# Nanobody mutations at the interface with an ArsR-type protein

The target is a bacterial HTH ArsR-type domain-containing protein.

Target sequence: MELNEKLFKALANKTRLEILRWLKDPENEIHVPTCVPISEEIKDYGGVCVSDLVNQSGLAQSTVSSYLNLLVEADLLIAVRHGKWTFYRRNEVAIQKLGALIKEEL

Starting nanobody sequence: QVQLVESGGGLVQPRGSLRLSCAASGFLSDILFVSWYRQAPGKEREMVSTIRIEDGKTNYSDSVKGRFTISRDNAKNTVYLHMNSLKPEDTAVYYCNAKLQYSNPWGQGTQVTVSS

Predicted complex (target, then binder):
Amino acid sequence: MELNEKLFKALANKTRLEILRWLKDPENEIHVPTCVPISEEIKDYGGVCVSDLVNQSGLAQSTVSSYLNLLVEADLLIAVRHGKWTFYRRNEVAIQKLGALIKEEL
Amino acid sequence: QVQLVESGGGLVQPRGSLRLSCAASGFLSDILFVSWYRQAPGKEREMVSTIRIEDGKTNYSDSVKGRFTISRDNAKNTVYLHMNSLKPEDTAVYYCNAKLQYSNPWGQGTQVTVSS
Repeated sequence: MELNEKLFKALANKTRLEILRWLKDPENEIHVPTCVPISEEIKDYGGVCVSDLVNQSGLAQSTVSSYLNLLVEADLLIAVRHGKWTFYRRNEVAIQKLGALIKEEL
Repeated sequence: QVQLVESGGGLVQPRGSLRLSCAASGFLSDILFVSWYRQAPGKEREMVSTIRIEDGKTNYSDSVKGRFTISRDNAKNTVYLHMNSLKPEDTAVYYCNAKLQYSNPWGQGTQVTVSS
């Protein structure tokens, strides 16, 4: 994790910040009518499915997928593959390091 | 995209039984979960039952446990809701929902009416 333009560009979007917030407590933050237990997805697959984030945000699927890729490339999210499905969670270790880097270097 | 078509709704007497069907236009193996929801007039849509396609694990709301059973037939790309011991409180439009990687399609709904 480095403080660089790529990282700050990834954070510089309202919805990408909201995705990070929702994934901090997804069982309480994600309220979609198709919520088969979010707790079950997290327990069994290690993350939240893209379709839940599409429904929660109300954005196009391609937009949400692009945002998730930017956050993964910035080391802020972890993509977990299970067969043909991909699940997303926060990279808590990296996010804690980001906080420390901001404090020390800025 | 996957389309879902519900069938099997109708009028039934209390303590009666019905079987709802949710037929998928694609393979069930492309679906992570199939769920049944219901919506009574003036109420919010609520989860009834769900099945995880990969291993058949099921969940039920407290209001239907012991009375309803969700099952699947992979060969027919169909999920069923077997409803027994029906009560007037079960009267609603029943909807099928699928969770795929990028989408959560809904069926059109099928009316279930339980009246004496």

All structures and changes in binding described here are computed, and none has been measured in the laboratory.

## Contacts across the CDR loops

The first step combines S29D, I31F and L32M in the nanobody's CDR1, and predicted binding is weaker than for the starting design, which remains the current lead. L32 rests against the target's aromatic Y45, W85 and F87, whereas S29 and I31 only graze the surface. A flexible methionine may suit that patch less well, but the mutant has no reliable bound model to show this.

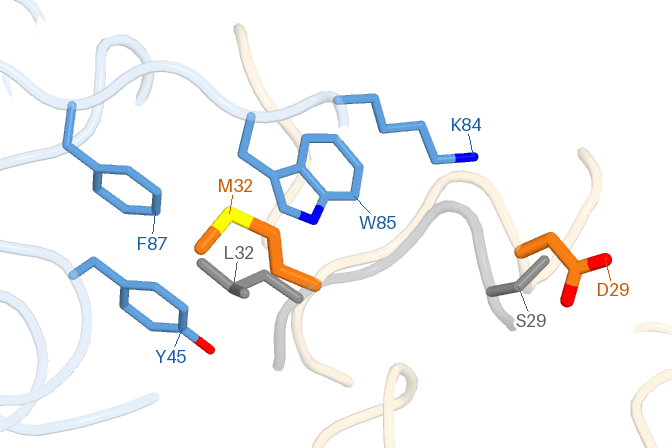
L32M and S29D are shown near target Y45, K84, W85 and F87, with old side chains gray, new ones orange and target residues blue. Here and below, any dashes link polar atoms that lie close in one sampled model; some don't hold up in repeat predictions, and the text doesn't count them.

Pairing I31F with Q101R and N104G in CDR3 is expected to hurt binding. Q101 lies against target W85 and hydrogen-bonds to the backbone of target S51 and T86, while N104 bonds to target S51 and N55. Arginine may crowd this site, and glycine has no side chain to offer, although the mutant's placement is uncertain.

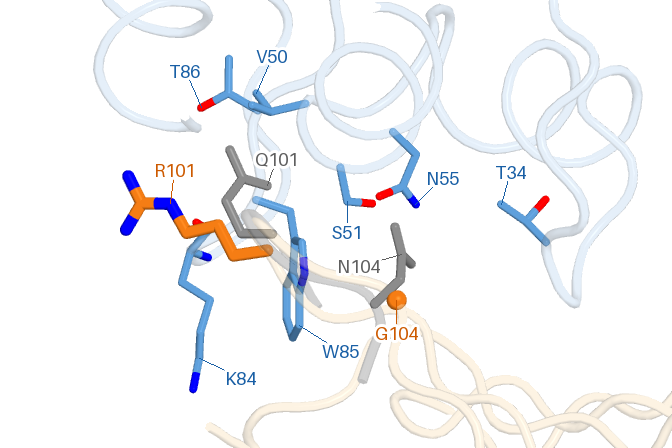
Q101R and N104G appear with target S51, N55, W85 and T86.

E54M, in CDR2, is predicted to destabilize the complex. The glutamate hydrogen-bonds to target Y45 and H82. Methionine is a poor hydrogen-bond partner, which may be why no convincing complex emerges.

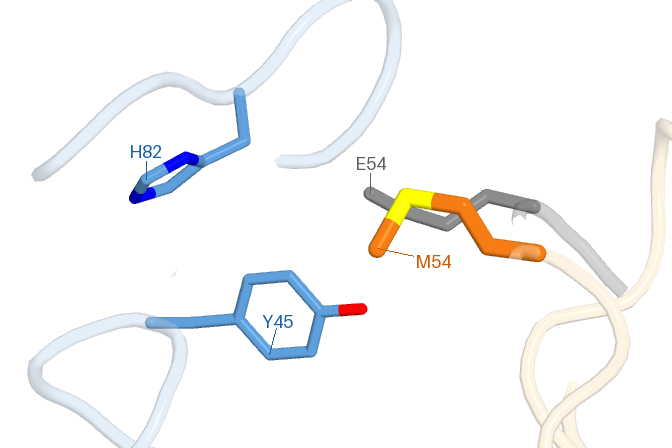
E54M is drawn beside target Y45 and H82.

F33V, in CDR1, leaves predicted affinity about the same and is not kept. Phenylalanine sits against target V36, which the smaller valine scarcely reaches, suggesting that this contact contributes little.

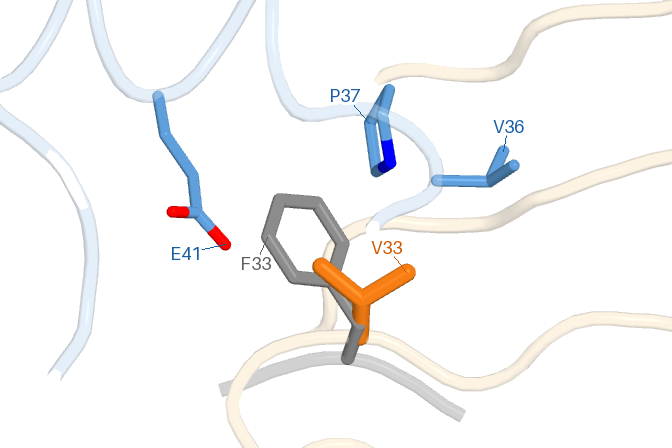
F33V is shown with target V36, P37 and E41.

With L32I, predicted affinity increases, and the mutant becomes the current lead. Isoleucine meets the same target residues as leucine, Y45, W85 and F87, but branches closer to the backbone. Around it, binder F33 shifts from target V36 to E40 and E41, binder M47 replaces T50 against V36, and binder Y37 loses its bond to the target's C35 backbone. The benefit may come from this resettling of the interface.

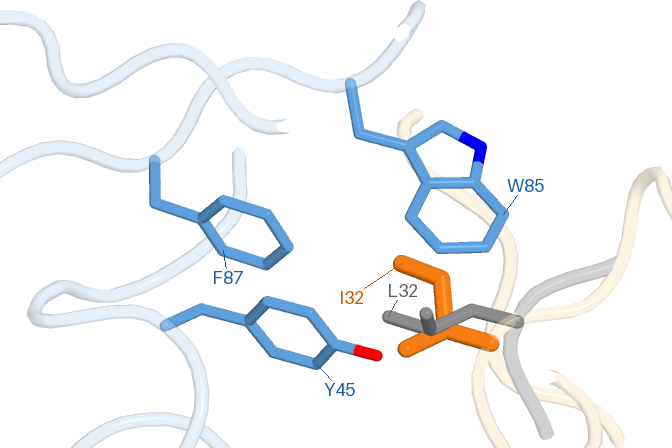
L32I appears among target Y45, W85 and F87.

## CDR3 and the target's acidic patch

Predicted binding is weaker when N59S, Y102N and S103E are added together. In CDR2, serine loses the hydrogen bond and close contact that N59 makes with target E40. In CDR3, Y102 covers target V50 and Q61, but asparagine reaches only Q61, and position 103 stays peripheral. Framework Y37 and W106 also lose contacts with target P33, so several losses could contribute.

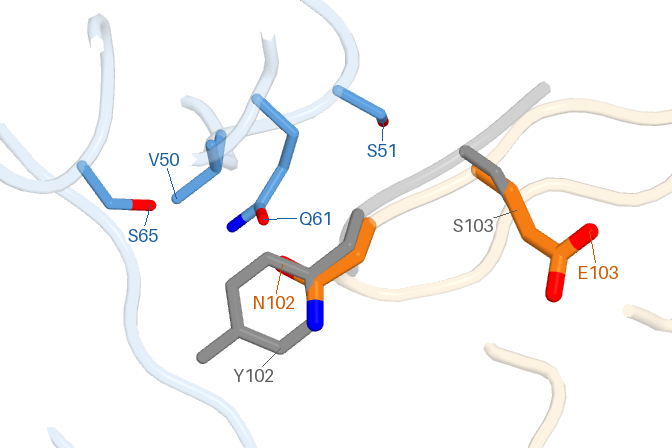
Y102N and S103E are drawn with target V50, S51, Q61 and S65.

The combination of Q101L, Y102Q and N104D sharply decreases predicted affinity. Leucine cannot form the side-chain hydrogen bonds available to Q101 near target T86, and glutamine lacks the ring that Y102 sets against target V50 and Q61. Aspartate at 104 could also be repelled by nearby target D52. These explanations are tentative because the mutant cannot be placed reliably.

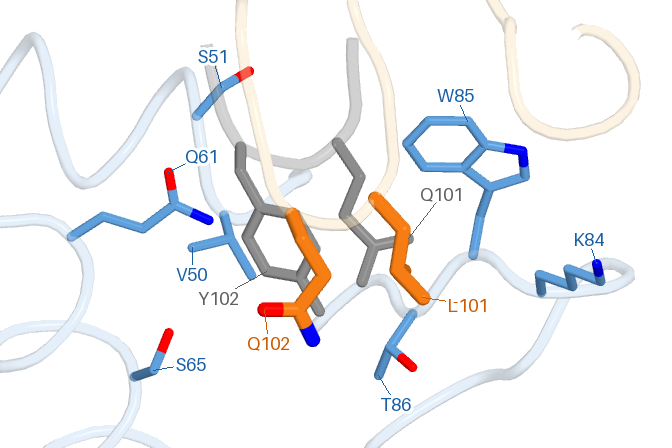
Q101L and Y102Q are shown near target V50, S51, Q61, W85 and T86.

Together, F33R, S103T and N104S are predicted to stabilize the complex, and all three join L32I in the current lead. F33 lies against target E40, E41 and Y45, a largely acidic setting in which arginine forms a salt bridge to E41. Positions 103 and 104 touch the target only lightly before and after. Meanwhile, binder I32 loses contact with target Y45, and binder K57 loses both a salt bridge to target D44 and an unfavorable approach to target K43. The new charge pair is a plausible source of the gain, but no variant isolates it.

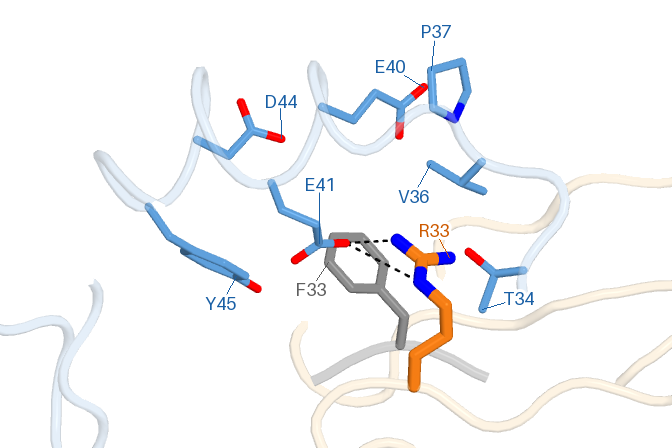
F33R appears with target T34, V36, E40, E41, D44 and Y45.

## The target's aromatic patch and polar neighbors

E54F makes predicted binding much weaker. E54 both contacts and hydrogen-bonds to target Y45 and H82, and the phenylalanine mutant has no dependable bound arrangement. Since methionine also fares poorly here, the site appears to need a polar partner more than hydrophobic bulk.

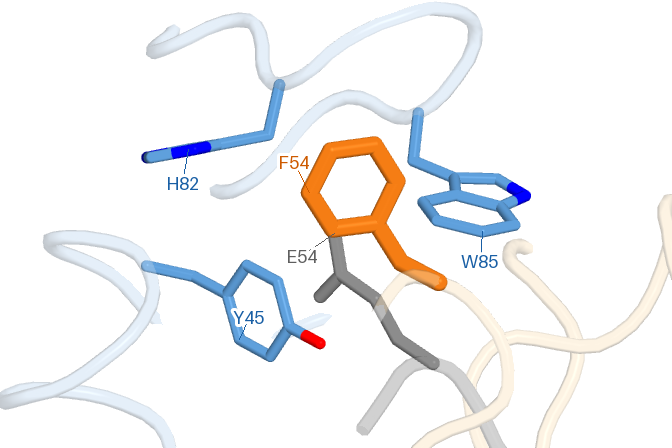
E54F is drawn beside target Y45, H82 and W85.

Predicted affinity falls steeply with I32V. Isoleucine nestles against target W85 and F87, and valine, one carbon smaller, may underfill that space, though its model is too uncertain to confirm a gap. Alongside L32I, this suggests that both size and shape matter here.

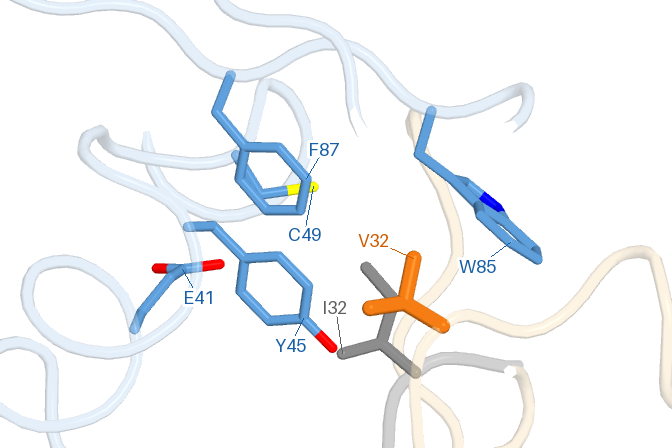
I32V is shown with target Y45, W85 and F87.

D30Y, in CDR1, is expected to hurt binding. Aspartate forms a salt bridge with target K84, whereas tyrosine simply leans on the lysine. That contact, even with a new one between binder Q101 and target T86, apparently does not repay the lost charge pairing.

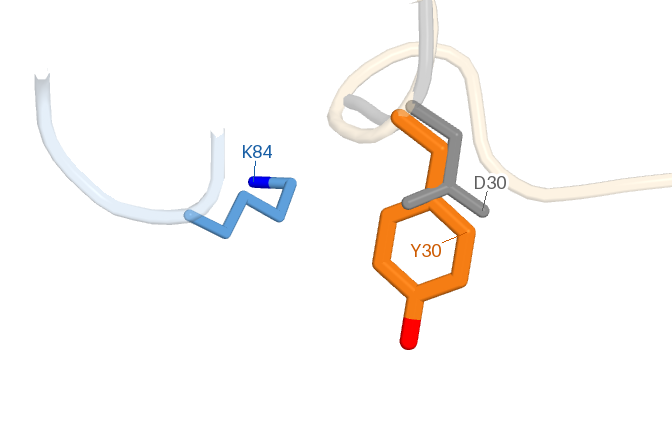
D30Y appears next to target K84.

## CDR3 and CDR2 against the target's helices

S104T strengthens predicted binding and is carried into the current lead. Serine only brushes target N55, while threonine hydrogen-bonds to it. The extra methyl group may hold the hydroxyl in a useful orientation. The gain comes despite the loss of a backbone hydrogen bond between binder Q101 and target V50.

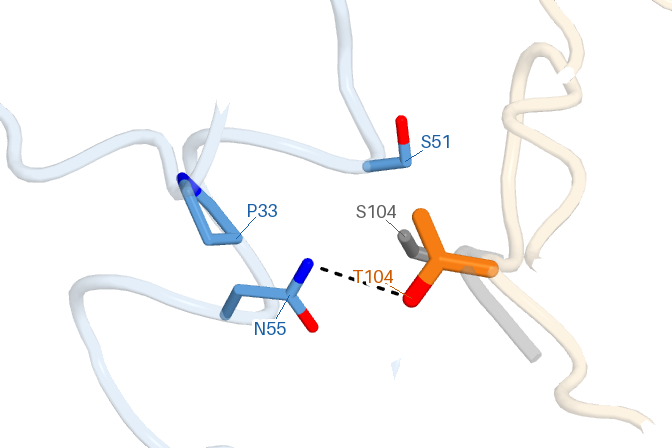
S104T is drawn with target P33, S51 and N55.

A step combining I31F, R52Q and T103S is predicted to destabilize the complex greatly. R52, in CDR2, forms a salt bridge with target D44 and lies along target Y45. Glutamine hydrogen-bonds to Y45 but gives up the bridge, and binder E54 loses its own bond to Y45 and its close contact with target H82. Positions 31 and 103 remain marginal, and added aromatic contacts at binder I32 do not compensate. The changes point toward R52Q, although this step does not isolate it.

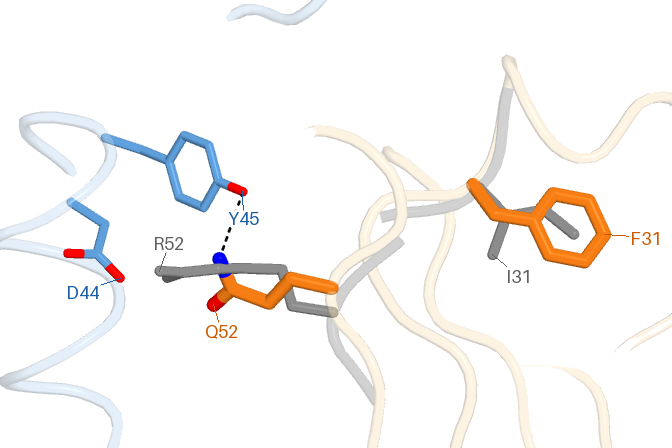
R52Q and I31F are shown with target D44 and Y45.

R52N alone causes a large decrease in predicted affinity. The short, neutral asparagine makes no lasting contact with the target, and binder E54 again loses its bond to target Y45, even as binder I32 gains contact with that ring. Arginine thus seems both to pair with target D44 and to support the neighboring hydrogen bond.

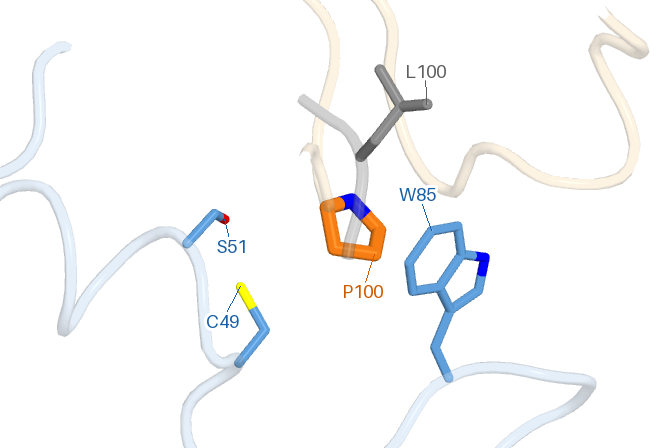
R52N appears beside target D44 and Y45.

L100P, in CDR3, is expected to hurt binding severely. L100 hydrogen-bonds to target S51 through its backbone. Proline lacks an amide hydrogen and restricts backbone geometry, so it could break that bond or distort the loop, but no trustworthy model of the complex is available to tell which.

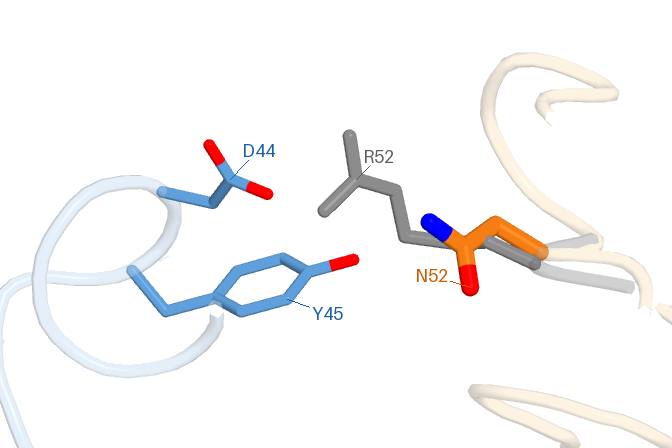
L100P is drawn near target C49, S51 and W85.

## The edges of the interface

With S29M, K57H and N59I, predicted binding is far weaker. Position 29 keeps its backbone hydrogen bond to target K84. In CDR2, however, histidine loses the salt bridge from K57 to target E40, and isoleucine loses the contact between N59 and target V36. Binder Y37 and T50 gain contacts at target C35 and V36, while binder M47 leaves target T34. The CDR2 losses are the likelier cause, as a mostly neutral histidine is a poor substitute for lysine.

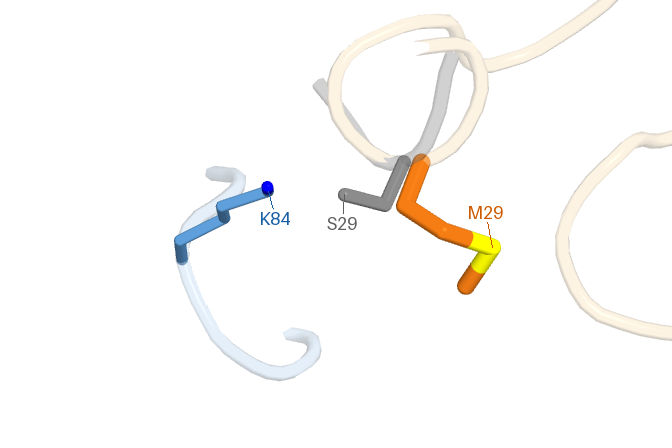
S29M is shown next to target K84.

D30G, Y102Q and T103I together are predicted to destabilize the complex strongly. They remove the charge that pairs with target K84 and the ring that covers target V50 and Q61, while altering a residue that only skims target S51. The mutant's binding mode is unresolved, so the contribution of each mutation is unknown.

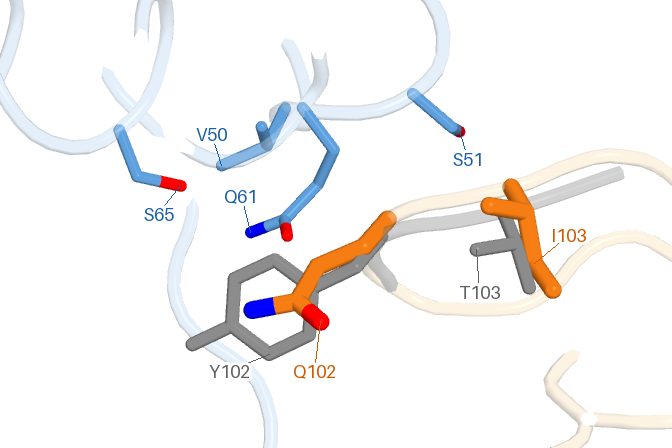
Y102Q and T103I appear with target V50, S51, Q61 and S65.

Combining S29D, T103G and T104S decreases predicted affinity substantially. The backbone bond from position 29 to target K84 persists, and position 103 still grazes target S51, but serine at 104 loses the hydrogen bond to target N55. That loss fits the earlier benefit of S104T, and glycine may loosen the loop, though the contacts alone do not explain so large a drop.

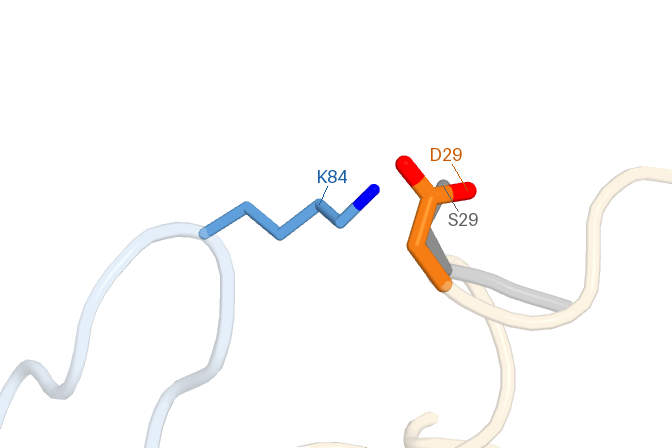
S29D is drawn beside target K84.

## The complete interface

The best design overall carries L32I, F33R, S103T and N104T, the last reached by way of serine. Its predicted binding is far stronger than that of the starting nanobody, and its interface is modeled with confidence.

Final nanobody sequence: QVQLVESGGGLVQPRGSLRLSCAASGFLSDIIRVSWYRQAPGKEREMVSTIRIEDGKTNYSDSVKGRFTISRDNAKNTVYLHMNSLKPEDTAVYYCNAKLQYTTPWGQGTQVTVSS

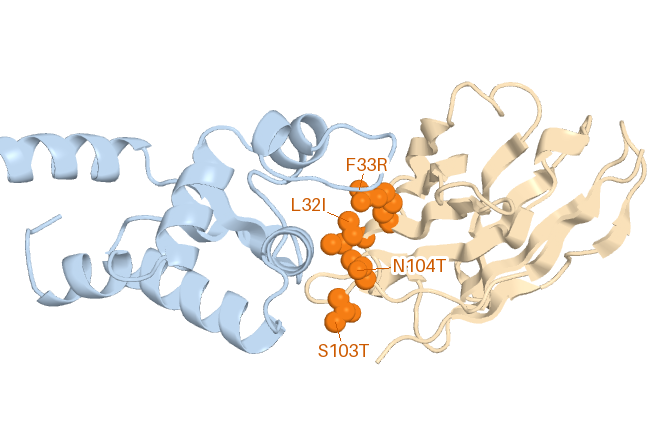
The whole final complex is shown with the target pale blue, the binder pale orange and side chains that differ from the start as orange spheres.

The predictions favor a binder that matches the target's charges: D30 opposite target K84, R52 opposite target D44, and probably K57 opposite target E40. Binder K99 pairs with target E41 and D52 but is never varied. Arginine at 33 belongs to a favorable combination, although in the final model it rests against target T34 and no longer shows the salt bridge to E41.

At the target's aromatic patch, the models prefer isoleucine at binder position 32 over leucine or valine, and a hydrogen-bonding glutamate at 54. In CDR3, they favor threonine at 104 for target N55 and intact backbone bonds from L100 and Q101 to target S51. The side chains of Q101 and Y102 also appear worth keeping, though that evidence comes only from combined mutations. The changes to avoid are hydrophobic replacements at 54, neutral ones at 30 or 52, a smaller side chain at 32 and proline at 100.